User: The target is a type III secretion system chaperone from Paraburkholderia, or possibly one domain of it. Where does my 85-residue minibinder sit on it?

Target sequence: MTDLLKACPGLALWLERRQLWRSMWQPENELELQIAARSSLHVRLGAQRVVVRSPLAPLPQNVTSRSQLLREALTRAGALLGETSGGLAVDPARQQLWWQDTWALNASEPEVDAALAAFLDTAQTLGDVLPR

Starting binder: MSEEDKRIDRRLREGVKSGKVSIIELAKQFLGEIQEMPPDQRRKSLAYLAELLAEVAKSSSELERIAILFGRFIAEKDGKDAFFS

Here is the predicted structure of the unmutated complex.
Amino acid sequence: MTDLLKACPGLALWLERRQLWRSMWQPENELELQIAARSSLHVRLGAQRVVVRSPLAPLPQNVTSRSQLLREALTRAGALLGETSGGLAVDPARQQLWWQDTWALNASEPEVDAALAAFLDTAQTLGDVLPR
Amino acid sequence: MSEEDKRIDRRLREGVKSGKVSIIELAKQFLGEIQEMPPDQRRKSLAYLAELLAEVAKSSSELERIAILFGRFIAEKDGKDAFFS
Repeated sequence: MTDLLKACPGLALWLERRQLWRSMWQPENELELQIAARSSLHVRLGAQRVVVRSPLAPLPQNVTSRSQLLREALTRAGALLGETSGGLAVDPARQQLWWQDTWALNASEPEVDAALAAFLDTAQTLGDVLPR
Repeated sequence: MSEEDKRIDRRLREGVKSGKVSIIELAKQFLGEIQEMPPDQRRKSLAYLAELLAEVAKSSSELERIAILFGRFIAEKDGKDAFFS
């Protein structure tokens, strides 16, 4: 059990309202939440900010397919950088392309709710349009 | 497209052609310049830079490194802690 309520009261309340139990919390202050059948939310508490990620697509082993995915993702994500605070991220260890965002640890529950709604909508839209 | 975007275009293409600095170092340079822009110009230039880098990168390795860099840029703008440290 982490001290989520002390560090991020807004996020903690947001989780409580959705009956997302603290037993899902990982030892590294990382939480994985299943939002829909194929959508998940990964939350990590940094020193000054909450970091959230949602998976967009696995990175293909095939070099041509990998280049195609990365070019398309960069182009689409670049177009969104001025519209949202989120961004594209790559996890080389997991060979995974992520959508990522951050906000203040002290964000209120309404701020978290609005930020997550926008974040998850964008991540789903990008994931749906990226090549496999 | 702004005059600053046109300047970034010329400088990036010239830098890649010269081979004196990697595309990653060029990307870092331009992200630093964009960070100094007014917020509304910043938005437009970031979108353009991402499109341009996606066009000029020659390999999946370069594209992957550019994507990592953009992820770190987002994290550093809003804080230091990122999943991909």

Expert: It lies along the target's helical stretch from Val63 to Glu83 and reaches the neighboring loops and strands, mainly using its own third and fourth helices and its tail. All structures here are computed, and each effect reflects a model's rating of the interface, not a measurement. Each variant is compared with the current lead, initially your starting binder.

User: Binder Ile68, in helix 4, rests against target Val90. Will p.Ile68Tyr let the binder engage the target more strongly?

Expert: No, less strongly, by prediction. The model cannot place this variant reliably, so its contacts are unknown. A long aromatic side chain may not fit where isoleucine meets valine.

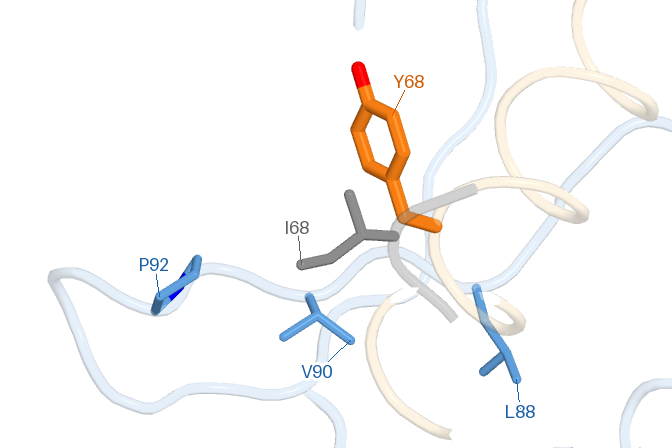
The p.Ile68Tyr site with target Leu88, Val90 and Pro92, showing the old side chain in gray, the new in orange and target residues in blue. Each close-up shows one of several predicted models, with close polar atoms joined by dashes; some don't hold up in repeat predictions, and the text doesn't count them.

User: Binder Ala75, in helix 4, grazes target Gln100, and Ala82, in helix 5, has no stable partner. Is binding preserved, improved, or reduced following p.Ala75Arg/p.Ala82Ser?

Expert: Predicted binding is preserved, and the lead stays. Arg75 still only brushes Gln100, Ser82 finds no partner, and binder Phe84 loses target Arg53. Both substitutions seem too peripheral to matter much.

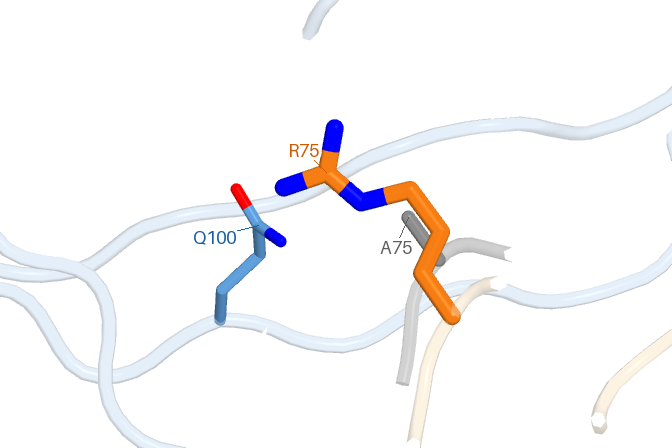
The p.Ala75Arg substitution beside target Gln100.

User: Binder Ser60, in helix 4, nestles against target Arg66 and Ser67, with a backbone hydrogen bond to the latter. Does p.Ser60His disrupt association?

Expert: Yes, the model predicts disruption, and it finds no dependable placement. The helices approach closely here, probably leaving too little room for a ring.

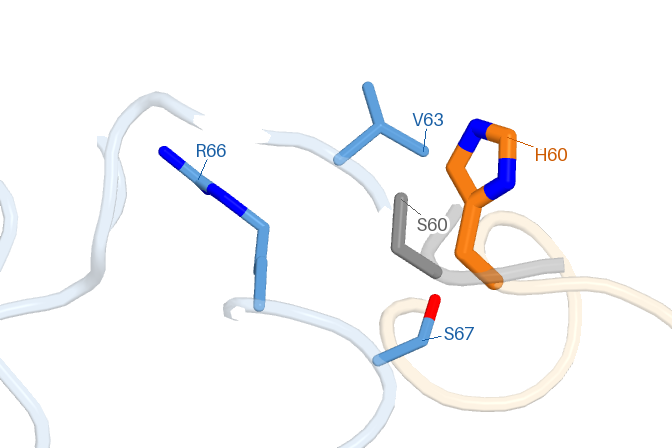
The p.Ser60His site with target Val63, Arg66 and Ser67.

User: Binder Glu64, also in helix 4, forms a salt bridge with target Arg66 and touches Val90. Does p.Glu64Arg weaken or strengthen binding?

Expert: It weakens predicted binding and leaves the arrangement uncertain. Reversing the charge plausibly turns attraction to that arginine into repulsion.

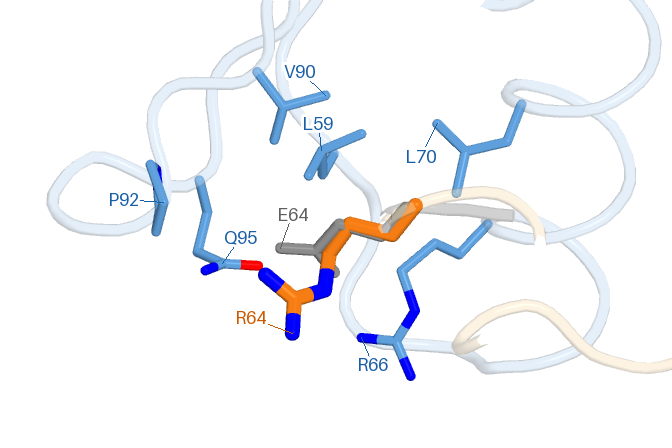
The p.Glu64Arg site with target Arg66, Leu70 and Val90.

User: Binder Ala50, in helix 3, skims target Leu74 and Gly78. Binder Gly71, in helix 4, hydrogen-bonds through its backbone to target Leu88 and Gln100. Is p.Ala50Glu/p.Gly71Asn worth synthesizing for tighter binding?

Expert: Probably not; predicted binding looks unchanged, so the lead stays. Glu50 meets target Leu74, Ala77 and Gly78, bonding to the Gly78 backbone. Asn71 bonds to the Leu88 backbone and touches Ala89, but the Gln100 bond goes. Binder Glu51 gains contacts, while Phe70 and Phe84 lose some. Gains and losses may cancel.

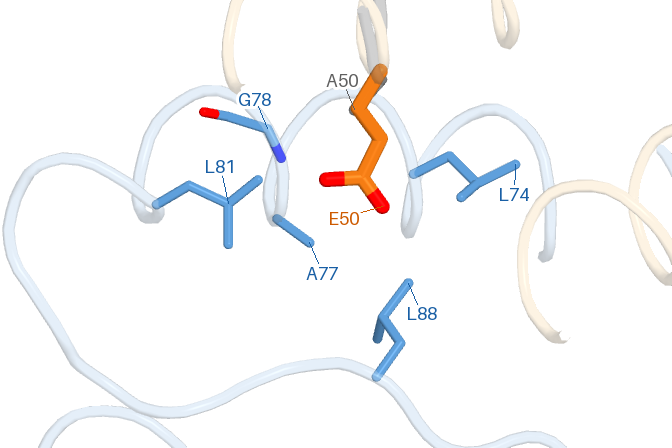
The p.Ala50Glu substitution with target Leu74, Ala77 and Gly78.

User: In helix 5, binder Asp81 touches target Gly46 and hydrogen-bonds to the backbone of target Ala47, while binder Ala82 lacks a partner. Will p.Asp81Glu/p.Ala82Tyr make engagement stronger?

Expert: Yes, stronger in the prediction, and this becomes the current lead. Glu81 forms a salt bridge with target Arg49, Tyr82 makes no lasting contact, and binder Phe70 leaves target Leu81. Glutamate's longer reach may help, though neither substitution is isolated.

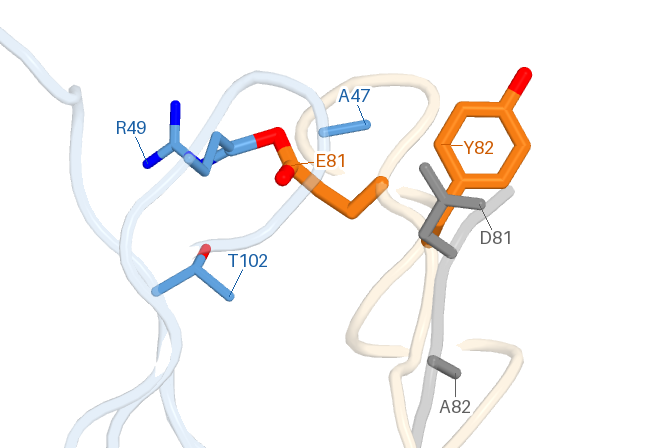
The p.Asp81Glu/p.Ala82Tyr pair near target Ala47, Arg49 and Thr102, with the old binder overlaid on the new pose.

User: Binder Ala54, in helix 3, contacts target Arg71 and Leu74, with a backbone hydrogen bond to Arg71. Binder Ser60 still adjoins target Arg66 and Ser67. What happens to binding with p.Ala54Glu/p.Ser60Tyr?

Expert: It is greatly reduced in the model, with no trustworthy docking. Both substitutions enlarge small residues close to the target helix. Crowding would fit the histidine result at 60, but either change could be responsible.

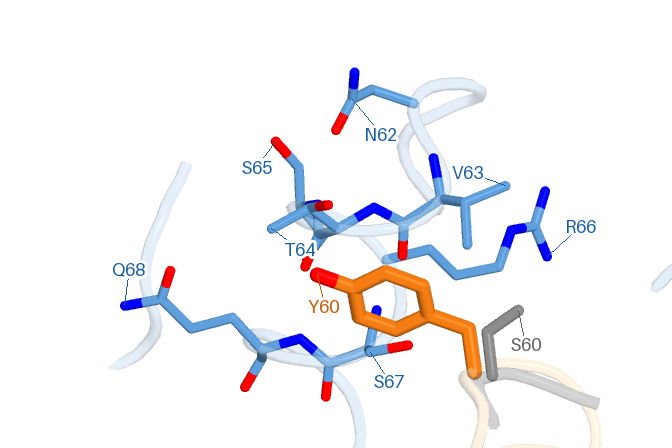
The p.Ser60Tyr substitution near target Val63, Arg66 and Ser67, with the variant overlaid on the earlier pose.

User: Binder Ala67, in helix 4, touches target Leu74, and Phe84, in the tail, now lies against target Arg44 and Gly46. Does p.Ala67Pro/p.Phe84Met disrupt association?

Expert: Yes, severely, according to the prediction, and no clear binding mode emerges. Proline lacks the amide hydrogen a helix needs and could distort helix 4, although losing the aromatic ring may also contribute.

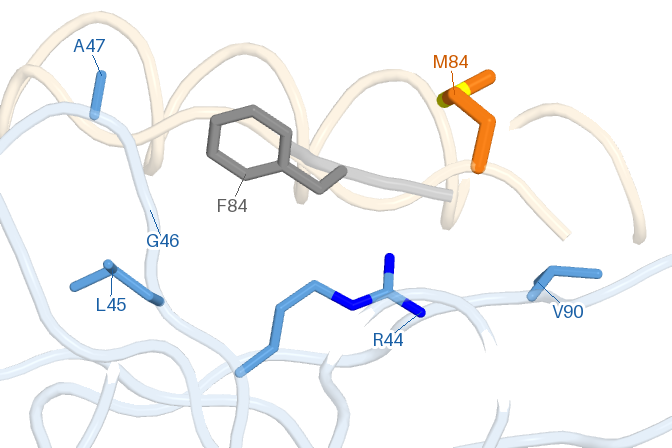
The p.Phe84Met substitution near target Arg44 and Gly46, with the variant overlaid on the earlier pose.

User: Binder Asp78, in the loop after helix 4, only brushes target Ser85 in the current lead. Does p.Asp78Asn weaken or strengthen binding?

Expert: It strengthens predicted binding and becomes the current lead. Asn78 makes the same faint contact. Binder Lys80 gains a hydrogen bond to the backbone of target Thr102, but also approaches the like-charged Arg49. Removing the negative charge may let the loop resettle; the contacts give no clear explanation.

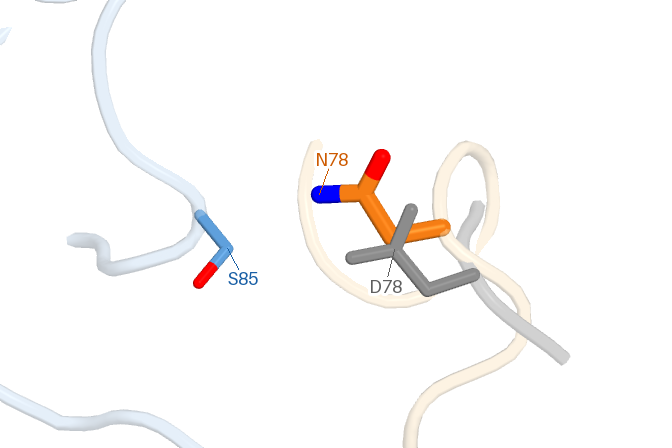
The p.Asp78Asn substitution beside target Ser85.

User: In helix 3, binder Glu51 grazes target Thr75, and Ala54 retains its contacts with target Arg71 and Leu74. Is p.Glu51Ile/p.Ala54Met worth making?

Expert: No, it is expected to bind far worse. Ile51 has no stable partner, while Met54 keeps the old contacts and adds target Thr75. Binder Ala57 and Ser60 lose their backbone hydrogen bonds, and Ala50 loses target Leu74. Methionine may wedge the helices apart, though the isoleucine could share the blame.

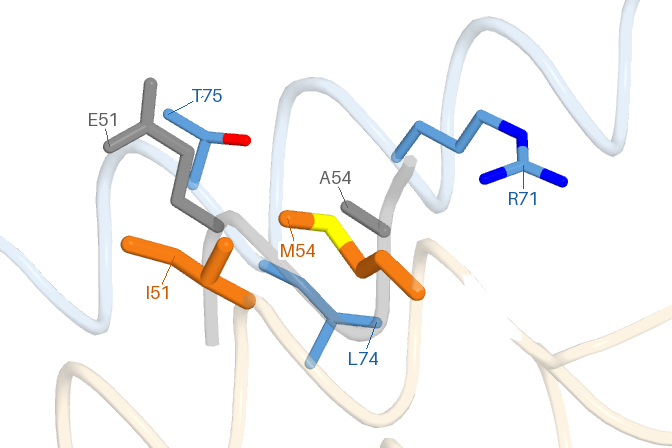
The p.Glu51Ile/p.Ala54Met pair with target Arg71, Leu74 and Thr75.

User: Binder Glu81 now makes only glancing contact with target Gln48, Arg49, Gln100 and Thr102. Will p.Glu81Gln give stronger engagement?

Expert: No, much weaker engagement is predicted. Gln81 has no consistent partner. Because the two side chains are similar in size, the negative charge probably matters, perhaps through attraction to nearby target arginines even without a fixed salt bridge.

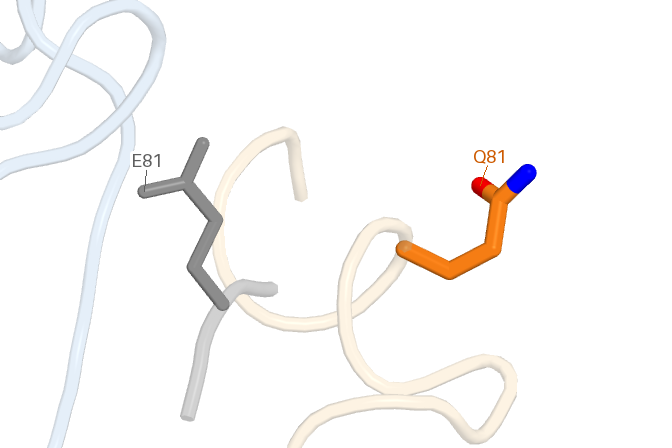
The p.Glu81Gln site, with the old binder overlaid on the new pose and no target residue close enough to draw.

User: Back at binder Ser60, beside target Arg66 and Ser67, is binding preserved, improved, or reduced following p.Ser60Pro?

Expert: Reduced, the model suggests. Pro60 touches target Val63 and Arg66 but loses Ser67 and the hydrogen bond. Proline cannot donate a backbone hydrogen bond, and like the larger replacements it probably spoils serine's close fit.

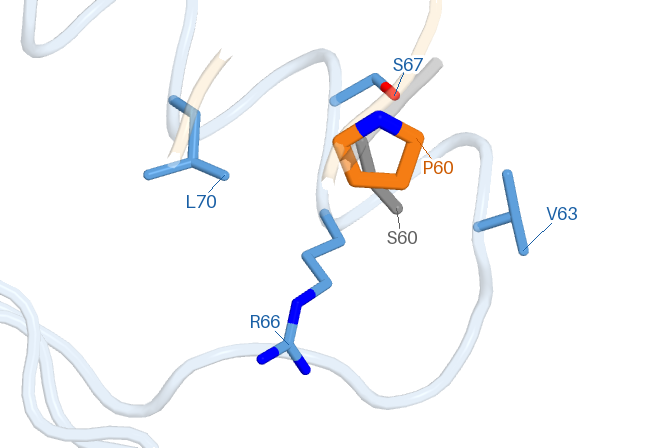
The p.Ser60Pro substitution with target Val63, Arg66 and Ser67.

User: In this lead, binder Phe84 lies among target Arg53, Ala89, Asp91, Trp98 and Gln100. Does p.Phe84Leu disrupt association?

Expert: Yes, predicted association suffers. Leu84 reaches only target Ala89, Val90 and Asp91, and binder Tyr82 loses a contact with Ala89. A flat ring may cover this surface better, though its partners vary between models.

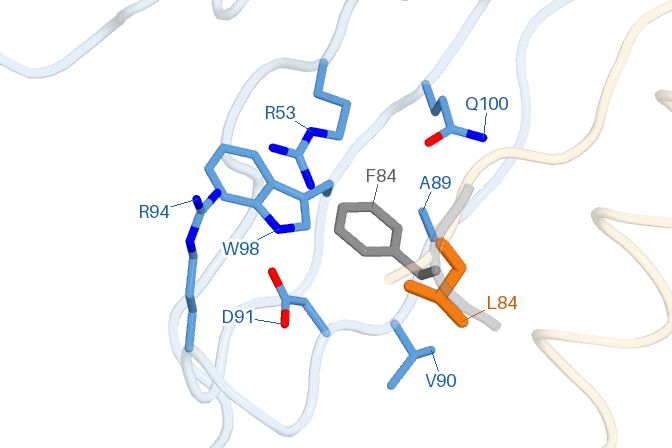
The p.Phe84Leu substitution with target Arg53, Ala89, Asp91 and Trp98.

User: Binder Ala50 currently touches target Leu74. Does p.Ala50Gln weaken or strengthen binding?

Expert: It greatly strengthens predicted binding, making this the current lead. Gln50 hydrogen-bonds to the backbone of target Leu74 and lies against Leu74 and Gly78. The binder shifts, bringing its Ala47 onto target Leu81 and its Glu51 onto Thr75 and Gly78, while its Phe70 and Lys80 lose contacts.

Glycine's lack of a side chain probably leaves room for glutamine to reach the backbone. Glutamate also reached this patch without a net gain, but it carries a charge and came with a second substitution.

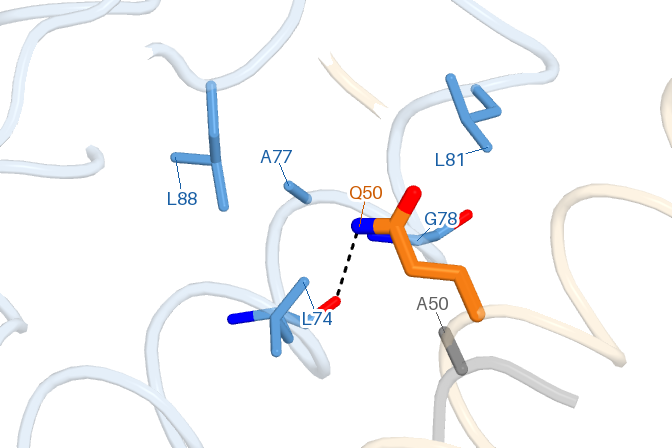
The p.Ala50Gln substitution with target Leu74, Ala77 and Gly78.

User: Binder Ala47, in helix 3, now meets target Leu81. Is p.Ala47Ser worth synthesizing?

Expert: Probably not; modelled binding is about level, and the lead stays. Ser47 keeps target Leu81 and bonds to the Gly78 backbone, and binder Gln50 also reaches Leu81. However, binder Glu51 loses target Thr75 and its hydrogen bond to the Ala79 backbone, which may offset the gain.

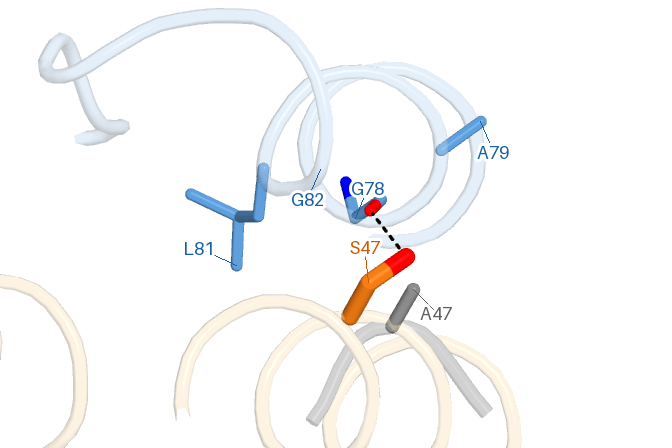
The p.Ala47Ser substitution with target Gly78, Ala79 and Leu81.

User: Binder Ser60 still touches target Arg66 and bonds to Ser67. Will p.Ser60Pro give stronger engagement in this lead?

Expert: No, the prediction is again weaker. Proline contacts target Val63 and Arg66 and gives up Ser67, so the preference for serine seems to survive the binder's shift.

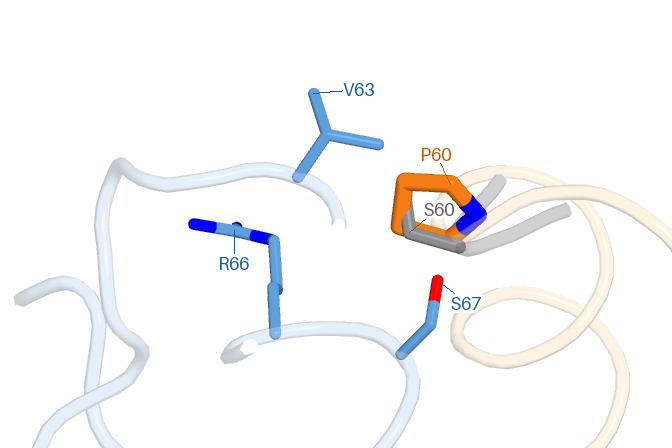
The p.Ser60Pro substitution beside target Val63, Arg66 and Ser67.

User: Binder Glu55, in helix 3, skims target Arg71, and binder Ala67 rests on target Leu74. Is binding preserved, improved, or reduced following p.Glu55Ile/p.Ala67Leu?

Expert: Predicted binding is sharply reduced. Ile55 makes a backbone hydrogen bond to target Arg71, and Leu67 reaches Leu74, Leu88, Ala89, Val90 and Leu97. The binder moves, its Glu64 meeting target Leu70. Added contacts need not mean a better fit: leucine may displace the helix, or the lost charge near Arg71 may matter.

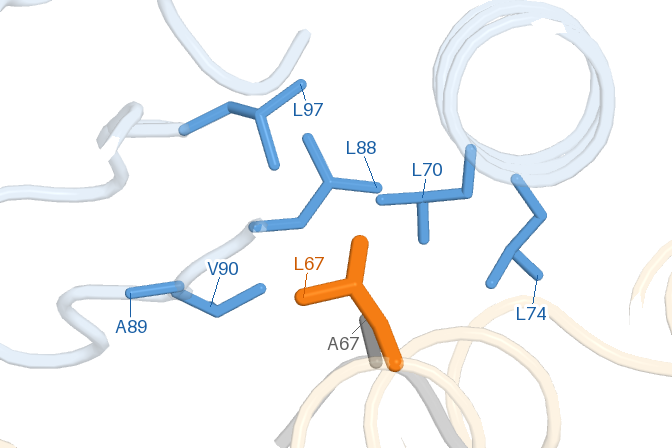
The p.Ala67Leu substitution with target Leu74, Leu88, Val90 and Leu97.

User: Binder Arg7, in helix 1, has no regular target contact, and Ala47 touches target Leu81. Does p.Arg7Glu/p.Ala47Ser disrupt association?

Expert: No, association looks unaffected in the model, and the lead stays. Glu7 also has no partner. Ser47 bonds to the backbone of target Gly78, and binder Gln50 picks up target Leu81. Serine alone was similarly neutral, suggesting the charge reversal matters little.

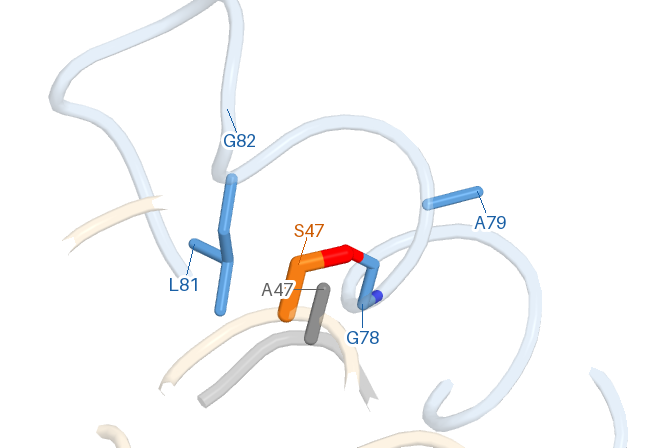
The p.Ala47Ser substitution near target Gly78 and Leu81.

User: Binder Lys80, in helix 5, grazes target Ser85. Does p.Lys80Ser weaken or strengthen binding?

Expert: Neither; predicted binding is steady, so it is not carried forward. Ser80 touches target Thr102, binder Asn78 gains contacts with target Arg49 and Thr102, and binder Glu81 forms a salt bridge with target Arg44. These contacts don't explain the lack of improvement.

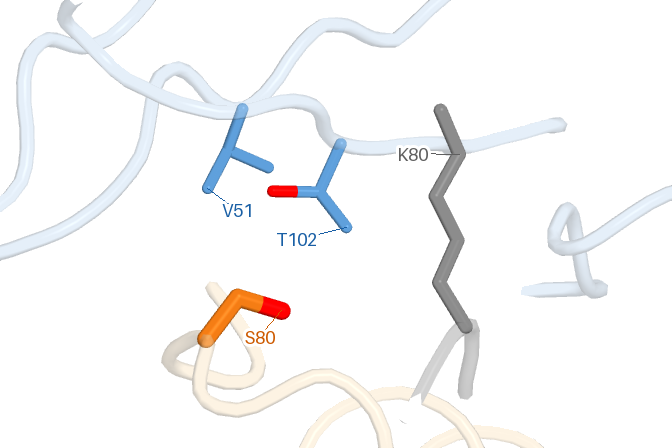
The p.Lys80Ser substitution near target Val51 and Thr102, with the old binder overlaid on the new pose.

User: Which design comes out best, and what does this target want?

Expert: The best carries p.Ala50Gln/p.Asp78Asn/p.Asp81Glu/p.Ala82Tyr. It is predicted to bind far better than the start, with a confidently modelled interface.

Final binder: MSEEDKRIDRRLREGVKSGKVSIIELAKQFLGEIQEMPPDQRRKSLAYLQELLAEVAKSSSELERIAILFGRFIAEKNGKEYFFS

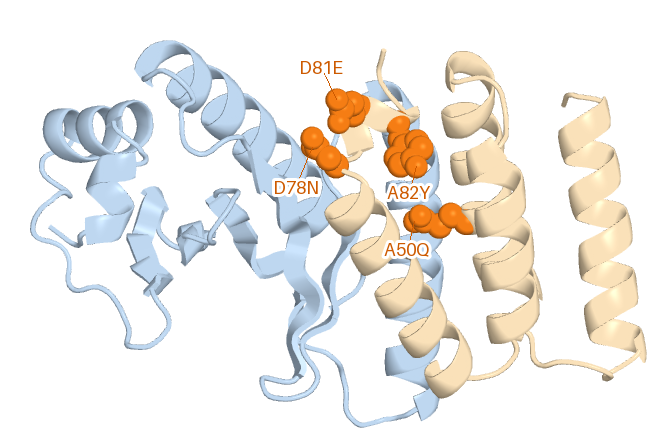
The final complex, with the target pale blue, the binder pale orange and the side chains that differ from the start as orange spheres.

The predictions favor a close fit along the target helix. Binder Leu46, Ala47 and Ile74 cover target Leu81, while binder Ala54, Leu63, Ile66 and Ala67 gather around target Leu74. Glutamine at binder position 50 adds a hydrogen bond to the target backbone. In helix 4, they favor serine at 60 against target Ser67, an acid at 64 facing target Arg66, and isoleucine over tyrosine at 68 against target Val90.

Toward the binder's tail, where contacts are less settled, they favor neutral asparagine at 78, a negative charge at 81 and phenylalanine over leucine at 84. Binder positions 7, 47, 75 and 80 tolerate the changes tried.

The predictions argue against rings at binder position 60, a positive charge at 64 and removing the charge at 81. They also suggest keeping alanine at 54 and 67, although that evidence comes only from paired substitutions.